How does a protein grip a surface where greasy side chains lie right beside charged ones? The site on this bacterial UPF0033 domain-containing protein mixes proline, leucine and tryptophan with lysine, arginine and aspartate. Covering nonpolar groups is favorable, but taking water away from a charge has a price.

The target sequence is: MAEIKPDVIRDCKGMSCPLPVLHTKKAIDKMEVGQILKMETLDPASWGDLQAWVQRTGNEMVDMKREEGGVHIYYIKKLR

Our starting minibinder, 75 residues long, is: QNFSRDDIFAENYLKDGGFHYFVFRKPDGTWFVMFAIKRKNGLEPRSVQRISEQSANDIVEFFREYPGNYFRARQ

The predicted pose of the binder on its target:
């Protein structure tokens, strides 16, 4: 019940801002409405940058979490 | 990496986070993207990445589609 099952997974741990947001947009553009993207980054600036982009585009940040090693994980649902 | 004002190909500024993005094109044809944060004593660069021309074009189109409070790009 608490586990989010992504439809699409993208690993951007080798990238810095704004590349993770660009890759998120590219992935979302290929997805169907209702699908969930799992995005991974090491870039701390992406934490705010992805939230702003998701909100501005009318999509949904379903979950965000910080894990060991500085990895940030985002679950983004395509709404538009 | 040293950048002059003339190297700035595009920039985008998001006031709410103080986020400044620069796309640079150097005279030798190499491209870079810089992320910086606006601080009270100036801009603080946070990252600089060498990028392909294709990535630079993609970033500029992304900025044009989602401009901040201040956006400019060369032709």
């Amino acid at each position: 019940m608490a586990e989010i099952k992504p439809d699409v997974i993208r690993d951007c741990k080798g990238m810095s801002c704004p590349l993770p947001v660009l890759h998120t947009k590219k992935a979302i553009d290929k997805m169907e409405v209702g699908q969930i993207l799992k995005m991974e980054t090491l870039d701390p600036a992406s934490w705010g940058d992805l939230q702003a982009w998701v909100q501005r585009t009318g999509n949904e940040m379903v979950d965000m979490k910080r894990e060991e090693g500085g990895v940030h994980i985002y679950y983004i649902k395509k709404l538009r | 990496q040293n950048f002059s004002r003339d190297d700035i190909f595009a920039e985008n500024y998001l006031k709410d986070g103080g986020f400044h993005y620069f796309v640079f094109r150097k005279p030798d044809g190499t491209w870079f993207v810089m992320f910086a944060i606006k601080r009270k004593n100036g801009l603080e660069p946070r990252s600089v990445q060498r990028i392909s021309e294709q990535s630079a074009n993609d970033i500029v189109e992304f900025f044009r589609e989602y401009p901040g409070n201040y956006f400019r790009a060369r032709q």

Every structure and binding change here is computed, and none is confirmed by measurement. Each variant makes its swaps in the binder that is the current lead and is compared with it.

## I59L

Is the I59L variant a gain, a loss or neutral for binding? A large predicted gain. From the binder's helix, isoleucine rests against target L19, whereas leucine meets target P18 and L22. The two are the same size, so shape is the likely cause: leucine branches farther from the backbone and generally suits a helix better. Binder V33 also picks up target L19, and binder Y66 reaches target R56. This becomes the current lead.

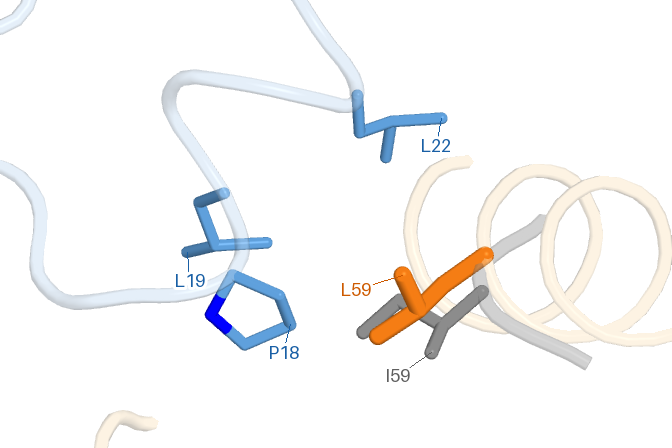
The I59L swap, with the old side chain in gray, the new in orange, and target P18, L19 and L22 in blue. Dashes in these pictures mark polar contacts in a single prediction; the text follows the consensus of the predictions, so the two can differ.

## I51P, L59A and F63W

Is the combined effect of I51P, L59A and F63W on affinity positive, negative or null? Strongly negative, by prediction. In the lead, binder loop residue I51 touches target L19, while helix residues L59 and F63 cover target P18, with L59 also on target L22. The variant cannot be placed reliably. Lost nonpolar surface, a stiffened loop or crowding by tryptophan could each contribute, and we keep none of these swaps.

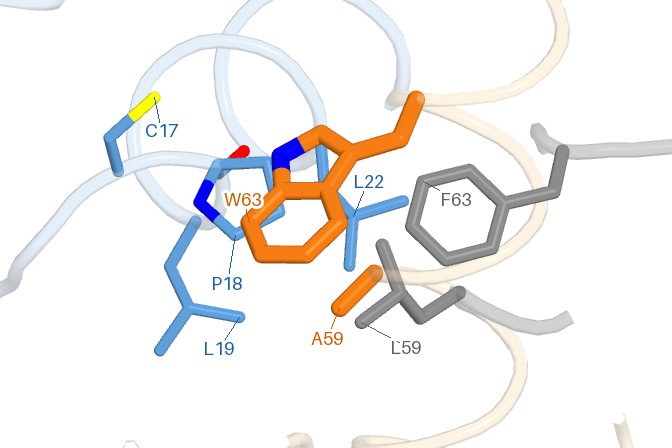
L59A and F63W, laid onto the earlier design's pose beside target C17, P18, L19 and L22.

## V33L and Y66W

Is this binder improved by V33L with Y66W? It appears not; predicted binding worsens sharply. Binder V33, on the third strand, lies against target P18 and L19, and binder Y66, in a loop, against target W53, R56 and T57. Both swaps add bulk and may overfill the space, though the variant has no dependable pose to check. The lead stands.

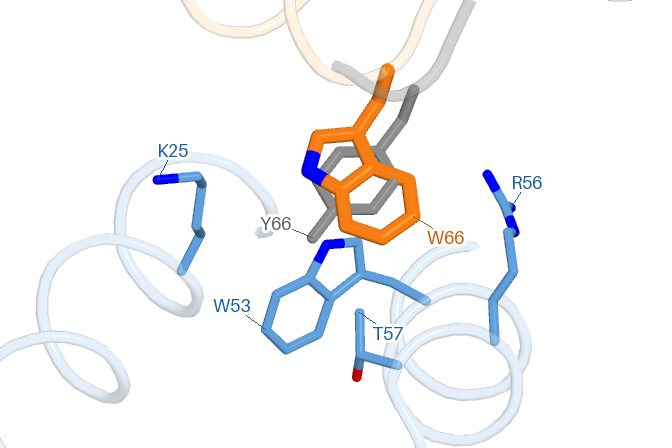
Y66W with target K25, W53, R56 and T57.

## E65F

Can you tell me whether the E65F variant binds more tightly or more loosely than the current lead? Much more loosely, the prediction says. E65, on the binder's helix, forms a salt bridge with target K25, while phenylalanine finds no lasting partner. The swap probably trades a useful charge pair for an exposed greasy ring, so E65 stays.

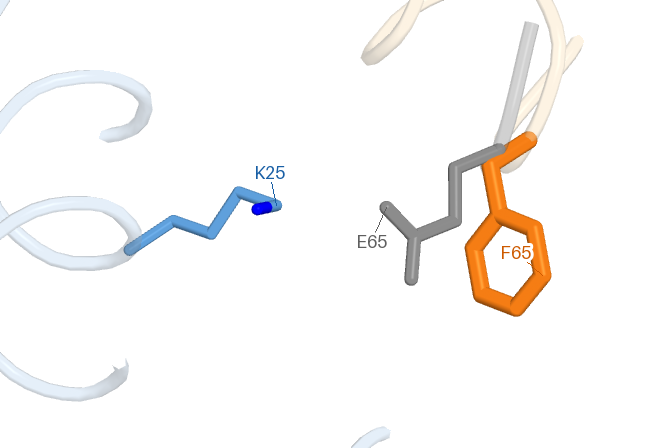
E65F beside target K25.

## Q49L, F62Y and Y66A

Would you label Q49L, F62Y and Y66A together a gain, a loss or neutral? A large loss in computed binding. Binder Q49, on the fourth strand, hydrogen-bonds to the backbone of target S16, which a leucine side chain cannot do. Binder F62 and Y66 both lean on target W53; one gains a hydroxyl and the other loses its ring. With no trustworthy pose, we cannot divide the blame, and the lead is unchanged.

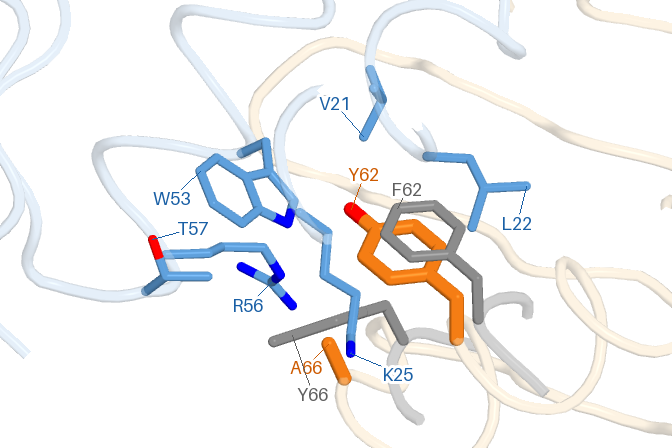
F62Y and Y66A with target V21, L22, K25, W53, R56 and T57.

## F62R

Does F62R have a positive, negative or null effect on affinity? The predicted effect is strongly negative. F62 projects from the binder's helix among target V21, L22, K25 and W53. Arginine would bring a positive charge into largely nonpolar surroundings, next to a lysine. That mismatch is a plausible cause, although no reliable bound arrangement emerges. We keep F62.

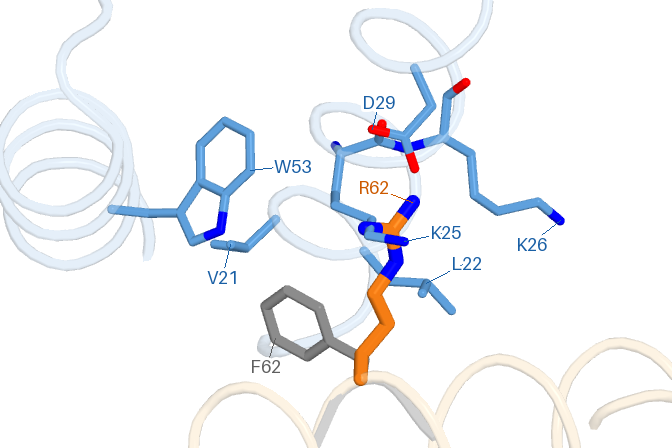
F62R, overlaid on the earlier design's pose, with target V21, L22, K25, K26, D29 and W53.

## D16E, G17T and F19H

Do D16E, G17T and F19H improve this binder? It appears so; modelled binding strengthens. On the binder's second strand, F19 only grazes target D49, but histidine hydrogen-bonds to it and also rests on target A45. In the binder's neighboring loop, T17 brushes target D49, and position 16 has no stable contact before or after. The backbone of binder P67 also gains a hydrogen bond to target R56. A polar ring plausibly suits a carboxylate better, but histidine is not tested alone. All three swaps go forward.

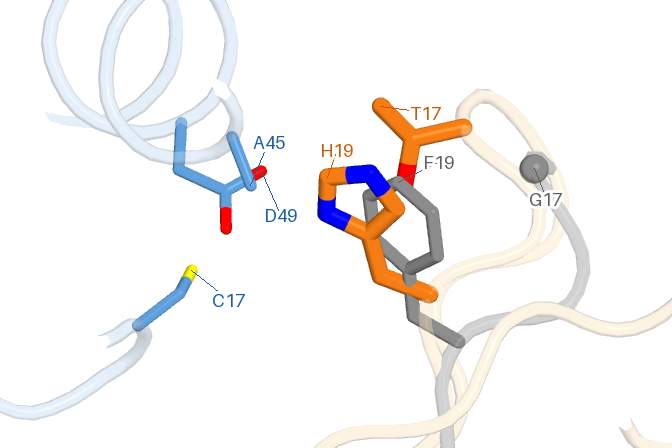
F19H and G17T near target C17, A45 and D49.

## D58E

Would you say the D58E variant binds more tightly or more loosely than the current lead? Neither; it is predicted to bind about as well. Either acid on the binder's helix touches target L22 and forms a salt bridge with target K26, though glutamate no longer nestles against that lysine. The charge pair seems to tolerate the extra length. D58 remains.

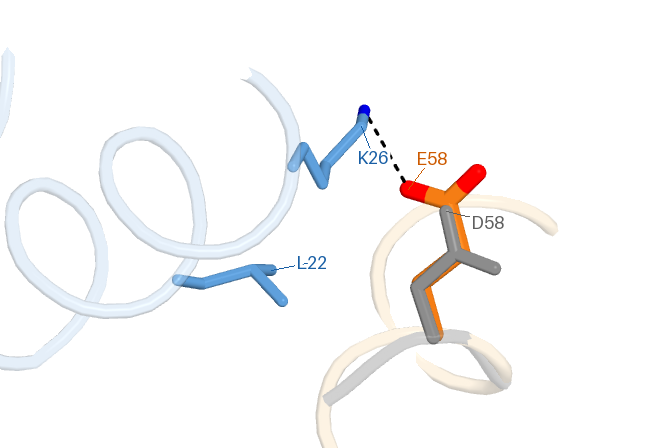
D58E with target L22 and K26.

## Q49F and D58Y

Gain, loss or neutral: which describes Q49F with D58Y? A heavy loss in predicted binding. Binder F49 still touches target S16 and L19, and binder Y58 still touches target L22 and K26. Gone, however, are the hydrogen bond to the S16 backbone and the salt bridge to K26. Packing apparently cannot replace one or both, even with a new salt bridge from binder E16 to target R56. Neither swap is kept.

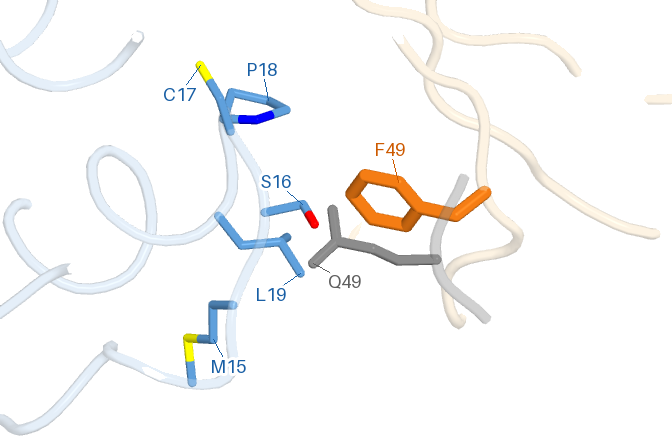
Q49F beside target M15, S16, C17, P18 and L19.

## F62Y

Taken alone, is the effect of F62Y positive, negative or null? Negative for computed affinity. Tyrosine keeps the same target neighbors, V21, L22, K25 and W53, but binder Y66 loses target K25, and binder P67 loses its backbone hydrogen bond to target R56. The hydroxyl may be awkward to bury and may nudge the following loop. The lead keeps phenylalanine.

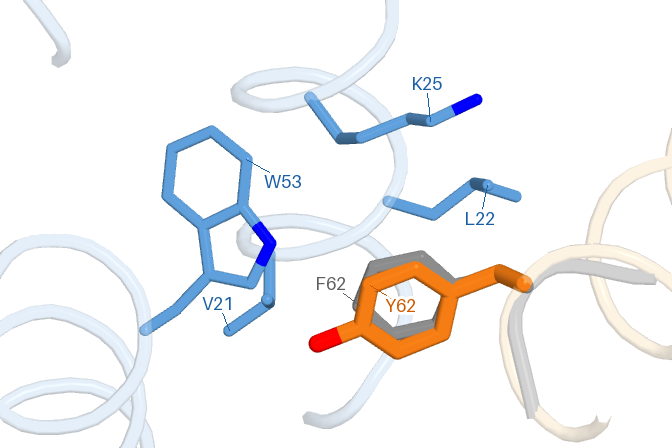
F62Y among target V21, L22, K25 and W53.

## Y21W and S55I

Is the binder improved by Y21W with S55I? It appears so, as predicted binding tightens. On the binder's second strand, tryptophan retains target C17 and P18 and lies against target D49, giving up tyrosine's hydrogen bond to it. On the helix, S55 skims target L22, and isoleucine also skims target L19, H23 and K26. Binder L59 shifts from target P18 to L19. Broader nonpolar coverage may outweigh the lost bond, though neither swap can claim sole credit. Both enter the lead.

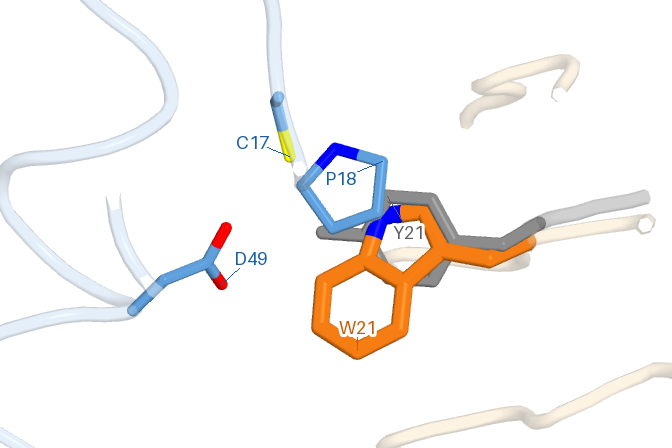
Y21W with target C17, P18 and D49.

## L59F

Does the L59F variant hold the target more tightly or more loosely than the current lead? More tightly, by prediction. Leucine here touches target L19 and L22, while phenylalanine spans those and P18 too, suggesting that the ring fills this nonpolar patch more completely. Binder W21 also reaches target V21, and binder S47 hydrogen-bonds to the backbone of target C17, although binder Y66 lets go of target K25 and T57. We carry F59 forward.

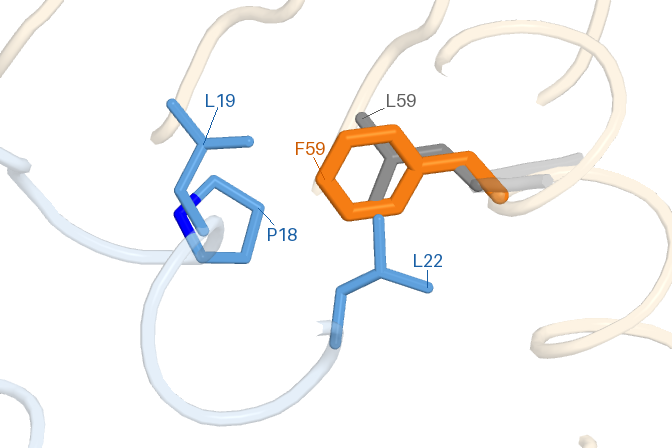
L59F against target P18, L19 and L22.

## F35A

Should we call F35A a gain, a loss or neutral? A large loss in modelled binding. From the binder's third strand, F35 covers target C17 and A45, but alanine reaches only C17. Binder H19 loses target A45 as well, and binder Y66 loses its hydrogen bond to the backbone of target W53. Removing the ring probably leaves a gap and lets the binder shift. F35 stays.

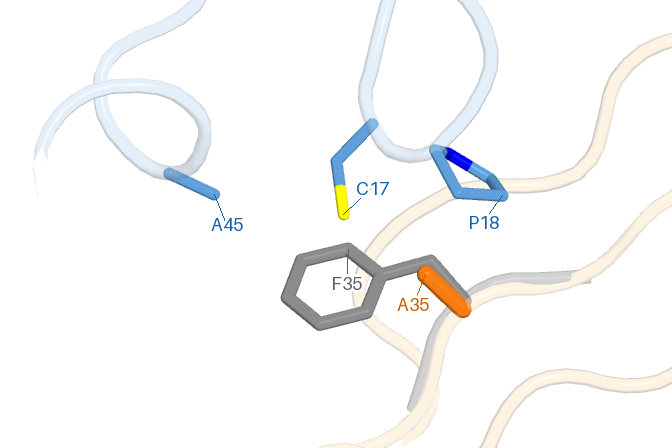
F35A with target C17, P18 and A45.

## F59V and G68D

Is the effect of F59V with G68D positive, negative or null? Predicted affinity falls steeply. Valine loses target P18 and scarcely reaches target L19 and L22, and binder S47 loses its bond to target C17. In the binder's loop, D68 forms a salt bridge with target R56, which glycine only brushed. New polar contacts seem unable to repay the lost packing, though replacing a flexible glycine may carry its own cost. The lead holds.

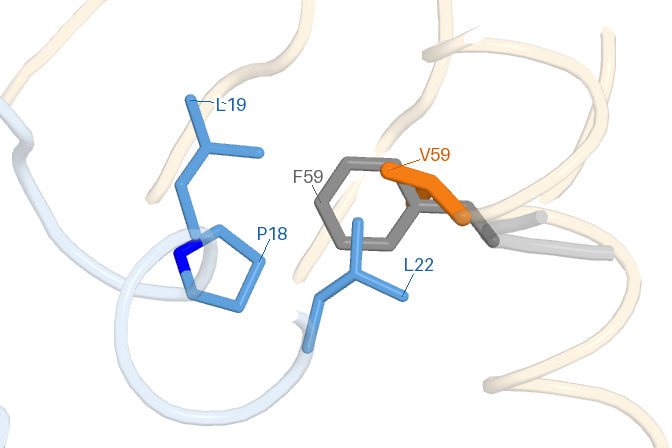
F59V beside target P18, L19 and L22.

## W21K and Q49D

Is this binder improved by W21K with Q49D? It appears not; computed binding worsens. Lysine keeps target P18 and forms a salt bridge with target D49, but gives up tryptophan's contacts with target C17 and V21. The binder's new aspartate still touches target L19 but lacks glutamine's hydrogen bonds to the backbone of target S16 and C17. Either loss could outweigh the added charge pair, and both swaps are dropped.

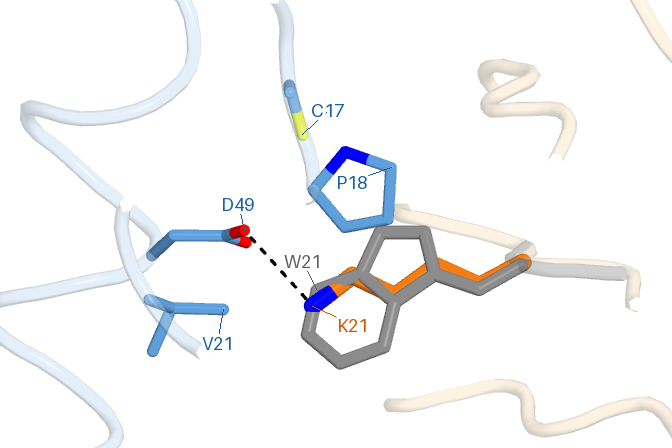
W21K with target C17, P18, V21 and D49.

## Y66W

Would you expect Y66W alone to bind more tightly or more loosely than the current lead? More loosely, according to the prediction. Tryptophan keeps target W53 and R56 and adds target A52, but tyrosine's hydrogen bond to the W53 backbone disappears, as does the bond from binder P67 to target R56. In this loop, those bonds may be worth more than a larger ring. Y66 is retained.

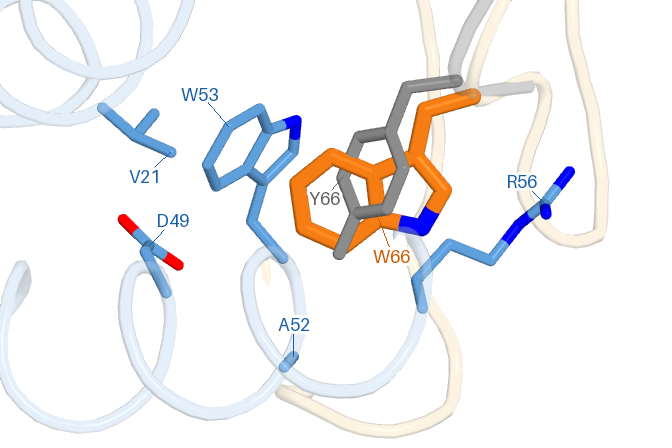
Y66W near target V21, D49, A52, W53 and R56.

## What does this target want?

The best design carries D16E, G17T, F19H, Y21W, S55I and I59F, the last by way of leucine, and is predicted to bind far better than the start.

Its sequence is: QNFSRDDIFAENYLKETGHHWFVFRKPDGTWFVMFAIKRKNGLEPRSVQRISEQIANDFVEFFREYPGNYFRARQ

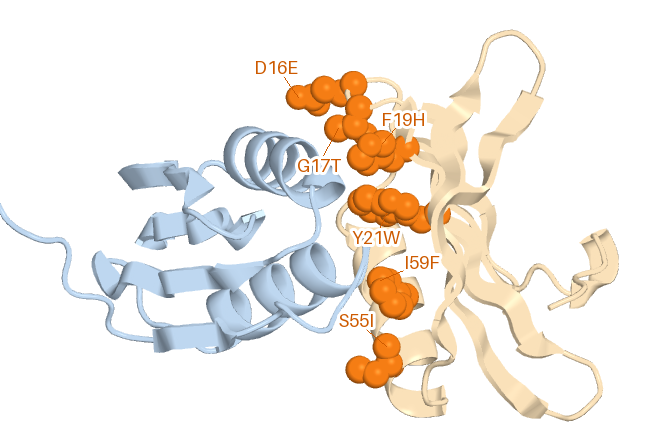
The whole final complex, with the target in pale blue, the binder in pale orange and side chains that differ from the start as orange spheres.

The predictions favor an aromatic center. Binder F59 covers target P18, L19 and L22, binder F62 sits among target V21, L22, K25 and W53, and binder F35 spans target C17 and A45. Binder W21 extends this surface, though its support comes only from combined swaps.

Around that center, they favor matched polar partners: an acid at binder 65 for target K25, either acid at 58 for target K26, and tyrosine at 66 for the backbone of target W53. With less certainty, they favor histidine at binder 19 for target D49 and glutamine at binder 49 for the backbone of target S16 and C17.

They argue against shrinking the central rings, adding a charge or hydroxyl at binder 62, and trading the polar contacts at 65 or 66 for bulk. Nor is a new salt bridge enough to go on, since variants that gain one while losing packing or backbone hydrogen bonds are still predicted to bind worse.